# An antibody Fv against a cyanobacterial Nif11 domain

The starting design was an antibody Fv modelled against a Nif11 domain-containing protein from Cyanophyceae. It sat on the target through its heavy chain (HC), while the light chain (LC) made no steady contact. Nothing was tested at the bench: all structures and binding outcomes here were computed.

Target sequence: MAKQNAAQLLKAVKENQALKQRLKATENPEAFIKIAKESGYDFTQEELETEINKLSEEDLAAIINPGWGPRKHIHPR

Starting design: VH: QVQLQESGAGLVKPSETLSLTCGVAGGSSSLYYRSWIRQPPGKGLEWIGQIDLRPWTFYNPSLKSRVTISVDTSKSQFSLKLSSVTAADTAVYYCARAGTGEGLYDYFAYWGQGTLVTVSS VL: DIQMTQSPSILSASVGDRVTITCRASQSISNYLAWYQQKPGKAPTLVIYDASNLLSGVPSRFSGTESGTEFTLTISSLQPDDFATYYCQQAYDLPLTFGQGTKLEIK

Computed backbone of the complex, before any changes:
Amino acid sequence: MAKQNAAQLLKAVKENQALKQRLKATENPEAFIKIAKESGYDFTQEELETEINKLSEEDLAAIINPGWGPRKHIHPR
Amino acid sequence: QVQLQESGAGLVKPSETLSLTCGVAGGSSSLYYRSWIRQPPGKGLEWIGQIDLRPWTFYNPSLKSRVTISVDTSKSQFSLKLSSVTAADTAVYYCARAGTGEGLYDYFAYWGQGTLVTVSS
Amino acid sequence: DIQMTQSPSILSASVGDRVTITCRASQSISNYLAWYQQKPGKAPTLVIYDASNLLSGVPSRFSGTESGTEFTLTISSLQPDDFATYYCQQAYDLPLTFGQGTKLEIK
Repeated sequence: MAKQNAAQLLKAVKENQALKQRLKATENPEAFIKIAKESGYDFTQEELETEINKLSEEDLAAIINPGWGPRKHIHPR
Repeated sequence: QVQLQESGAGLVKPSETLSLTCGVAGGSSSLYYRSWIRQPPGKGLEWIGQIDLRPWTFYNPSLKSRVTISVDTSKSQFSLKLSSVTAADTAVYYCARAGTGEGLYDYFAYWGQGTLVTVSS
Repeated sequence: DIQMTQSPSILSASVGDRVTITCRASQSISNYLAWYQQKPGKAPTLVIYDASNLLSGVPSRFSGTESGTEFTLTISSLQPDDFATYYCQQAYDLPLTFGQGTKLEIK
């Protein structure tokens, strides 16, 4: 199966709750990209950044852990 | 290679607003915490705040909402505004970014060179 | 706020010495501690993260350890390039806070 890109991933998570939950559980961009690759989506951090920058705050919050980085810092979410 | 560079006025009058911009090159930097840290001359480091990819902001309570951190549309720059400054706000201001790789997301792996801002009449 | 207290404030040592710098947290911070080196007129640089992990490119003479709320930076054989001010920083809770610094001077 040919690998799909970051834009296709972000569209797919609207319809795939299991993938959405796995991606939302990641704590950093590298883990996110690793999970995406295991699910058939291959892209670089630069490609991910490009697509994320097109998303609304609401759409972005739906697919990633609030605030990649030290999770304990994000006490008020 | 990730590179950060502060820019802005080096002299600010008391009661006015300090305004700085950090240009960020390389490394998909909008995916990571981008931060402002300051150091009064001859003294230690103080975390001012940071912004994430959403972009949500997190501020040091000691600055009592005088601080605003924001990003530009392209997310290639992020800015600091500190209102109602006094002589106590004289410091070298650094922008910084979180590191890449396991465990480094919690720490400041990349720093700008720093810019001195003096608050004086 | 989590207070980070460094000791000593100033440390004088000779090239070749083994030196230690201590940082104590006012509460448990797990291993969420970094050490930075800062030379005069320059930005800090990250040396150690998560209490004991050496950043790639940092000389192996640097090491970090933790015991409870006490964290130690050790330089096993001091070199001229190691003359600097060292800061610890906790990443356990906001606001992120730094120790007051330890100035390492060559005797």

Numbering runs sequentially along each chain and follows no antibody scheme.

CDR-H1 lay against an acidic helical surface. HC S28 hydrogen-bonded to the backbone of target Q45 and E46, HC S30 to target E49, and HC Y32 to target E30 and Q45. HC L31, Y33 and L53 gathered around target W68, while HC Y105 in CDR-H3 covered target N28, P29 and E30. Each trial was built on, and compared with, the best design so far, called the reference.

## Trial 1: HC S28T + F58W

HC S28T + F58W was predicted to bind worse. HC S28 had bonded to the target's helical backbone, where threonine's extra methyl may fit poorly; HC F58, in CDR-H2, had no steady contact. The variant could not be placed reliably, and neither edit can be blamed alone.

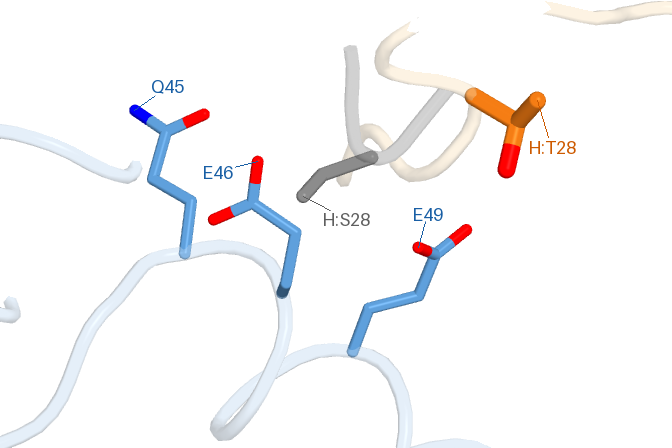
HC S28T overlaid on the reference pose near target Q45, E46 and E49, with the old side chain gray, the new orange and the target blue. These views use one predicted model apiece and draw its polar contacts as dashes; some don't hold up in repeat predictions, and the text doesn't count them.

## Trial 2: HC S29R + Y105R

Predicted affinity fell with HC S29R + Y105R. HC S29 had only grazed target E49, whereas HC Y105 had supplied packing and a hydrogen bond to target E30. Arginines might seem suited to these glutamates, but no dependable pose emerged to show any charge pairing.

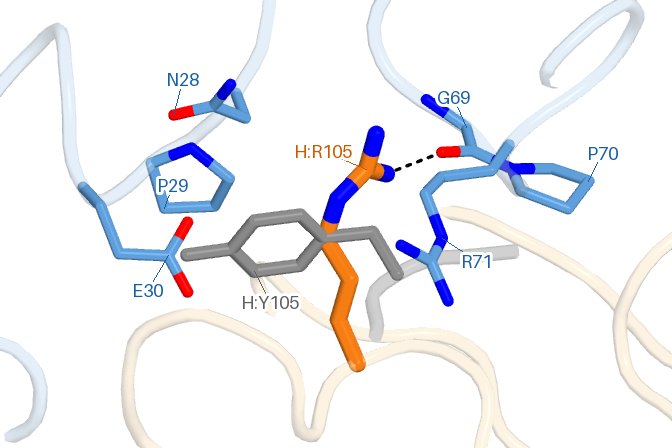
HC Y105R beside target N28, P29, E30 and R71.

## Trial 3: LC L96H

LC L96H left predicted affinity about unchanged, and the reference stood. Neither side chain at this CDR-L3 position held a steady contact. Packing of HC L53 on target I64 and HC K75 on target N53 was lost, apparently at little cost.

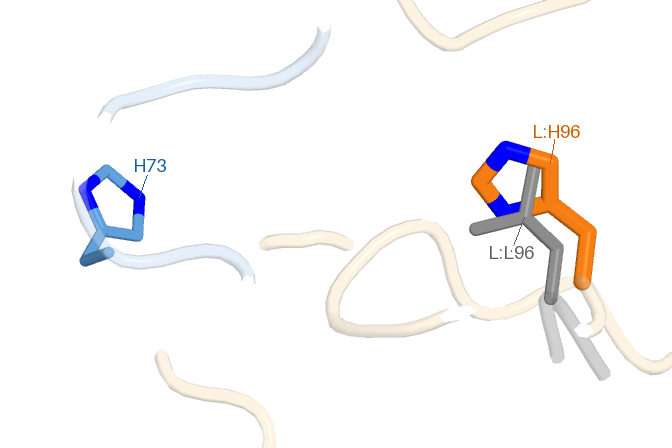
LC L96H near target H73.

## Trial 4: HC S28N

The calculation disfavored HC S28N. Asparagine can form hydrogen bonds, but its larger amide may not fit where serine met the backbone of target Q45 and E46. The variant's own contacts remained uncertain.

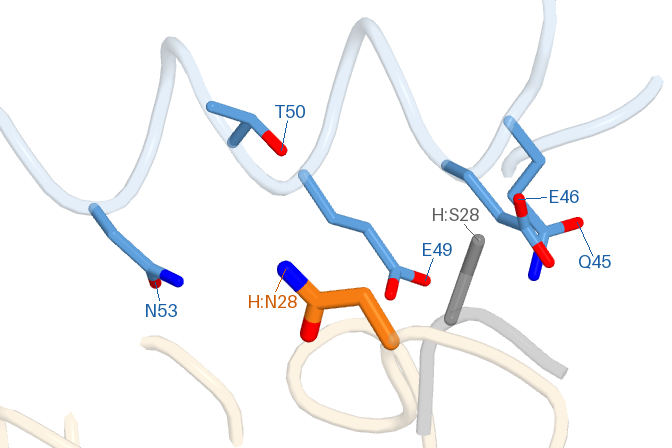
HC S28N near target Q45, E46 and E49.

## Trial 5: HC Y105I

HC Y105I was predicted to bind better and became the reference. Isoleucine gave up tyrosine's hydrogen bond to target E30 and only brushed target E27, N28, P29 and R71. Elsewhere, LC Y92 gained packing on target H73. The local contacts do not explain the gain, though a smaller side chain may have let the light chain settle closer.

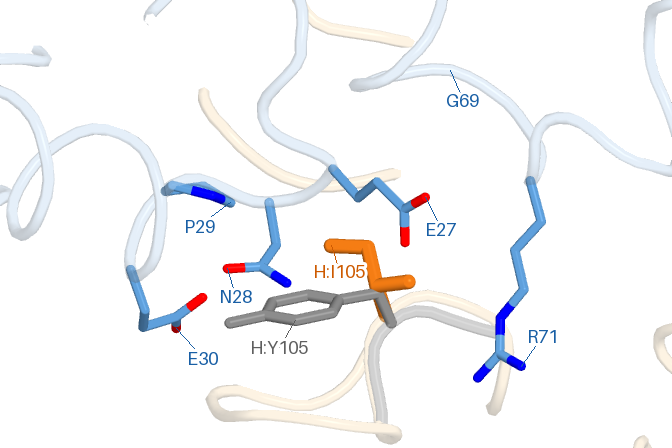
HC Y105I among target E27, N28, P29, E30 and R71.

## Trial 6: HC T100H

Predicted affinity fell sharply with HC T100H. This CDR-H3 threonine had made only glancing contact with target E30, and the variant had no reliable pose. An imidazole ring may have crowded the loop, but so slight a contact leaves the large loss unexplained.

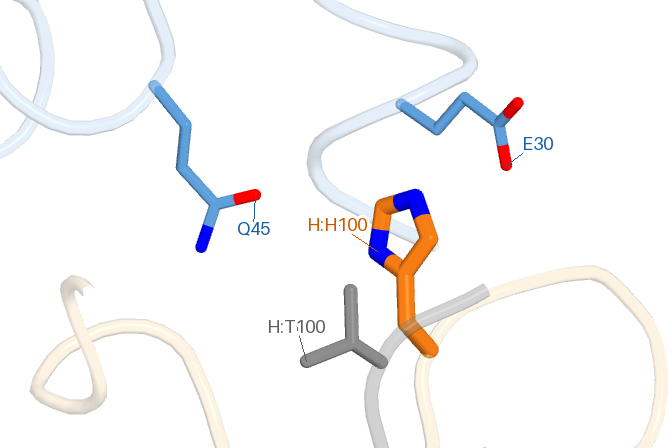
HC T100H near target E30 and Q45.

## Trial 7: HC G101Y

HC G101Y was strongly disfavored by the calculation. The glycine's backbone had hydrogen-bonded to target E30. Glycine permits close approaches and unusual turns, either of which a bulky ring could spoil, although the new complex was too uncertain to tell.

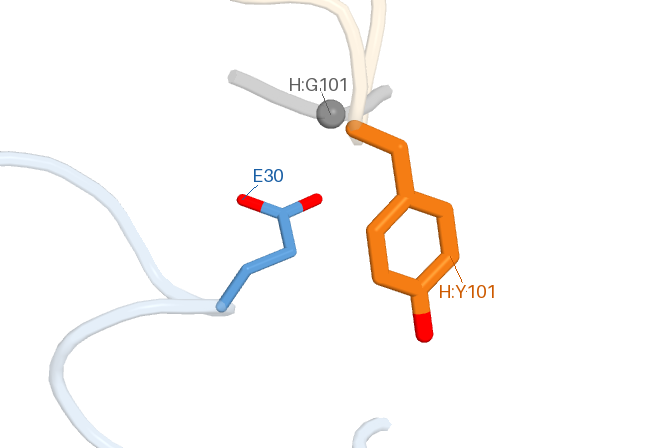
HC G101Y overlaid on the reference pose beside target E30.

## Trial 8: HC S28K

HC S28K was predicted to bind far worse and gave no trustworthy pose. Lysine offered a positive charge near target E46 and E49 but removed the hydroxyl suited to bonding with the helix backbone. Together with the threonine and asparagine variants, this suggested that compact fit mattered more here than charge.

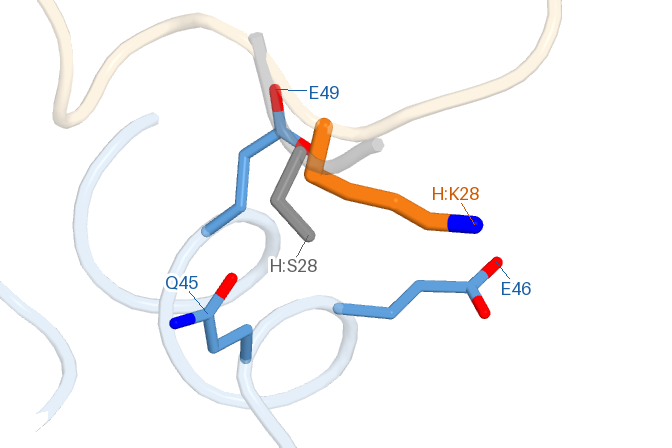
HC S28K overlaid on the reference pose near target Q45, E46 and E49.

## Trial 9: HC S30Q + Y32F

With HC S30Q + Y32F, predicted affinity fell steeply. In the reference, HC S30 hydrogen-bonded to target E49 and N53, and HC Y32 to target E30 and Q45. Lengthening one side chain and stripping the other's hydroxyl probably disrupted this network. The variant could not be placed with confidence, and this trial did not separate the edits.

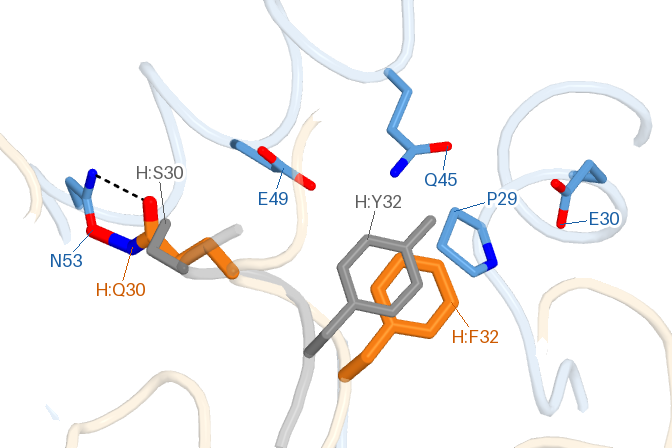
HC S30Q + Y32F facing target P29, E30, Q45, E49 and N53.

## Trial 10: HC Y32F

HC Y32F alone was predicted to bind far worse, with no settled pose. Phenylalanine retained the ring that had rested on target P29 but lacked the hydroxyl for target E30 and Q45. Those hydrogen bonds therefore appeared central, and their loss could suffice to explain trial 9.

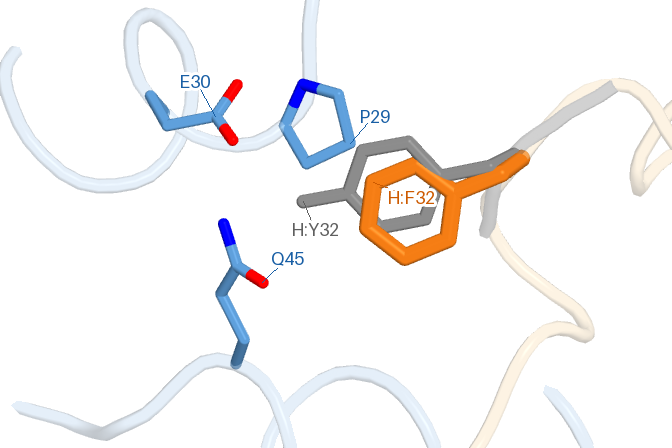
HC Y32F overlaid on the reference pose beside target P29, E30 and Q45.

## Trial 11: HC S30R + LC D93S

The calculation strongly disfavored HC S30R + LC D93S. HC S30 had bonded to target E49 and N53, while LC D93 in CDR-L3 had merely skimmed target I74. Arginine may be too long for the serine's site, but with paired edits and no credible pose, the cause stayed open.

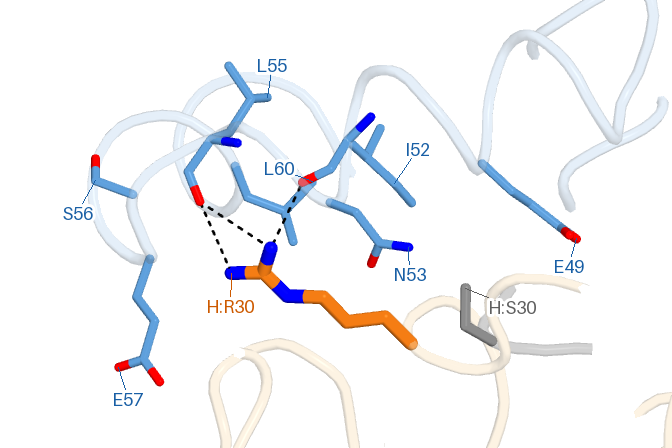
HC S30R near target E49, I52, N53 and E57.

## Trial 12: HC Y33P

Predicted affinity rose with HC Y33P, which joined HC Y105I in the reference. Tyrosine had hydrogen-bonded to the backbone of target W68 and G69; proline simply rested against G69, and the pose shifted.

In CDR-H2, HC D52 gained a hydrogen bond to the backbone of target G69, and HC R54 left target P66 to pack against N53 and bond to the L55 backbone. Hydrogen bonds from HC S28 to target Q45 and HC W56 to target E57 were lost. The compact, rigid proline may have allowed better seating overall.

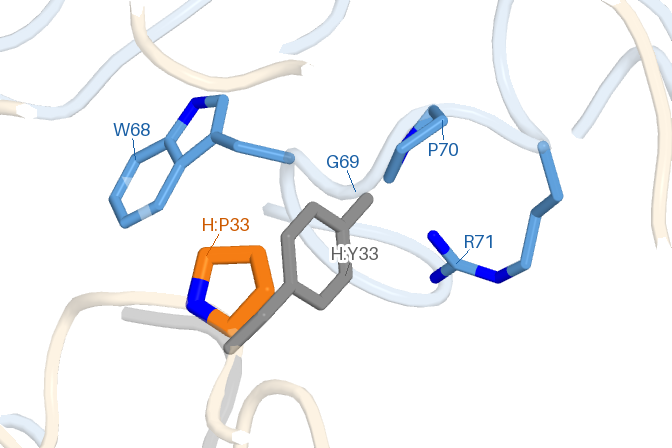
HC Y33P beside target W68, G69, P70 and R71.

## Trial 13: HC G101S

HC G101S was predicted to bind worse. Glycine now lay lightly against target N28 and E30, and serine grazed only E30. HC S28 recovered its bond to the target Q45 backbone, but HC Y32 lost its hydrogen bond and packing with target E30. Even a small side chain here seemed to disturb the neighboring site.

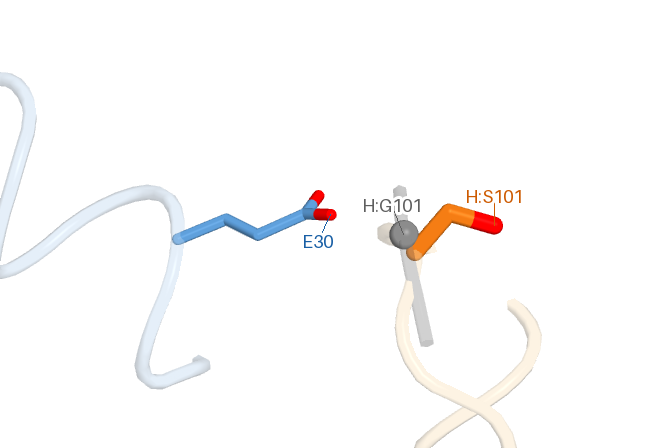
HC G101S beside target E30.

## Trial 14: HC Q50E + L53F

The CDR-H2 pair HC Q50E + L53F was heavily disfavored by the calculation. Where glutamine had brushed target G69 and P70, glutamate formed a salt bridge with target R71. Phenylalanine kept leucine's contacts with target I64 and W68 but lost L60. The pose shifted, undoing the HC D52 and R54 contacts gained in trial 12. The salt bridge apparently could not offset this rearrangement, which either edit might have caused.

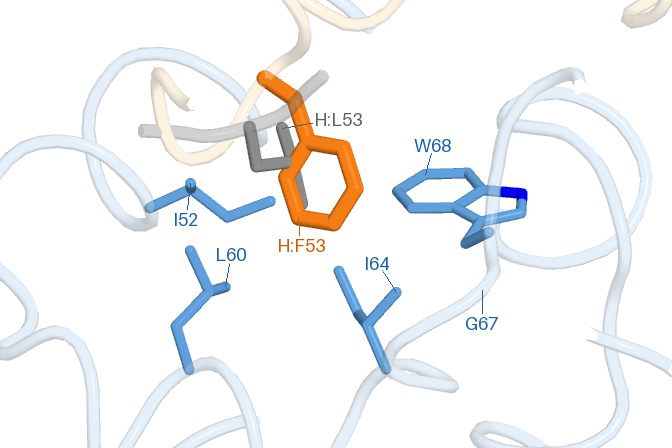
HC L53F among target I52, L60, I64 and W68.

## Trial 15: HC L31Y + Y32I

HC L31Y + Y32I brought a large fall in predicted affinity and left the pose unresolved. HC L31 had nestled among target P29, Q45, L48, E49 and W68, where tyrosine may be too large. However, HC Y32I removed the hydroxyl implicated in trial 10, which might alone account for the result.

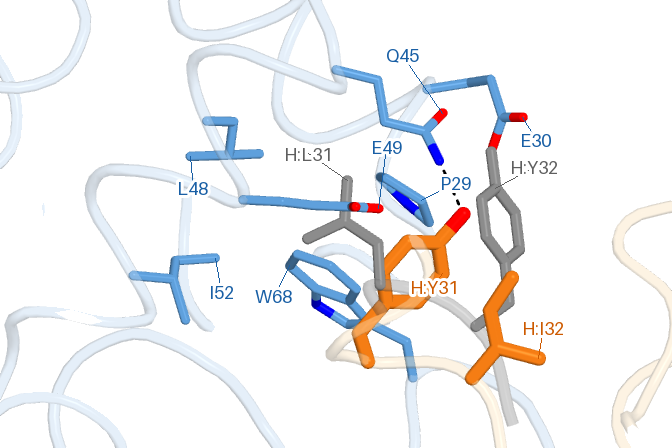
HC L31Y + Y32I facing target P29, E30, Q45, L48, E49 and W68.

## Trial 16: HC P55S + W56Y

The calculation favored HC P55S + W56Y, and both CDR-H2 edits were kept. Serine gave up proline's contact with target E57. Tryptophan had lain across target L60, A61, P66 and G67; tyrosine instead hydrogen-bonded to target E57 and the R77 backbone, and packed against R77.

HC R54 gained a salt bridge with target E57 and packing on L60 and A61. Meanwhile, HC L31 lost contact with target Q45 and L48, and HC D52 its bond to target G69. Better polar pairing around target E57 may explain the gain, but neither edit was tried alone.

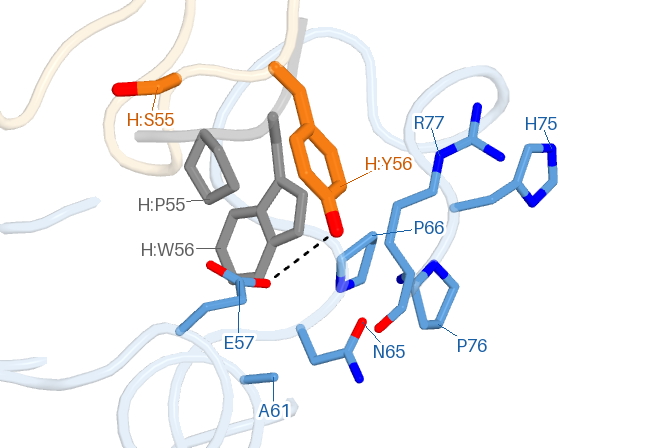
HC P55S + W56Y near target E57, A61, P66 and R77.

## The best design

The best design carried HC Y33P + P55S + W56Y + Y105I. It was predicted to bind far better than the start, with moderate confidence in the modelled interface.

Final design: VH: QVQLQESGAGLVKPSETLSLTCGVAGGSSSLYPRSWIRQPPGKGLEWIGQIDLRSYTFYNPSLKSRVTISVDTSKSQFSLKLSSVTAADTAVYYCARAGTGEGLIDYFAYWGQGTLVTVSS VL: DIQMTQSPSILSASVGDRVTITCRASQSISNYLAWYQQKPGKAPTLVIYDASNLLSGVPSRFSGTESGTEFTLTISSLQPDDFATYYCQQAYDLPLTFGQGTKLEIK

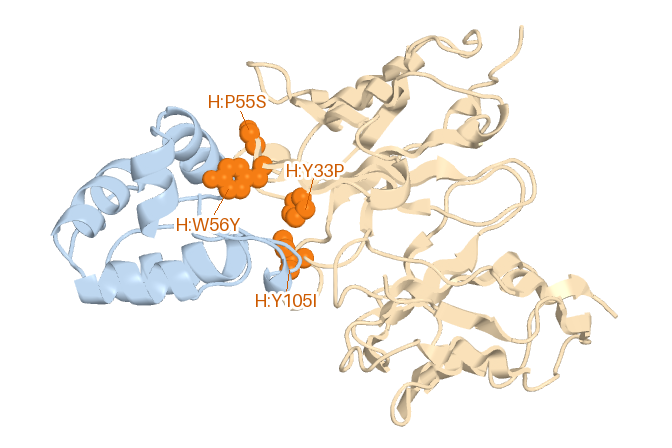
The final complex, with the target pale blue, the binder pale orange and side chains differing from the start as orange spheres.

## What this target wants from a binder

The predictions favor closely fitted hydroxyls against the acidic helices. The clearest case is tyrosine at HC 32, bonding to target E30 and Q45. Serine is preferred at HC 28 and, on the evidence of paired edits only, at HC 30. Leucines at HC 31 and 53 supply packing on target P29 and on target I64 and W68, respectively.

They also favor compact residues nearby: proline at HC 33, threonine at HC 100, glycine at HC 101 and isoleucine at HC 105. HC S55 and Y56 are favored as a pair, with HC R54 and Y56 engaging target E57. LC Y92, D93 and L94 extend the modelled interface around target H73.

The changes to avoid are removing the HC Y32 hydroxyl and enlarging HC 28, 100 or 101. Complementary charge alone was a poor guide: every variant adding lysine or arginine near the target's glutamates was predicted to bind worse.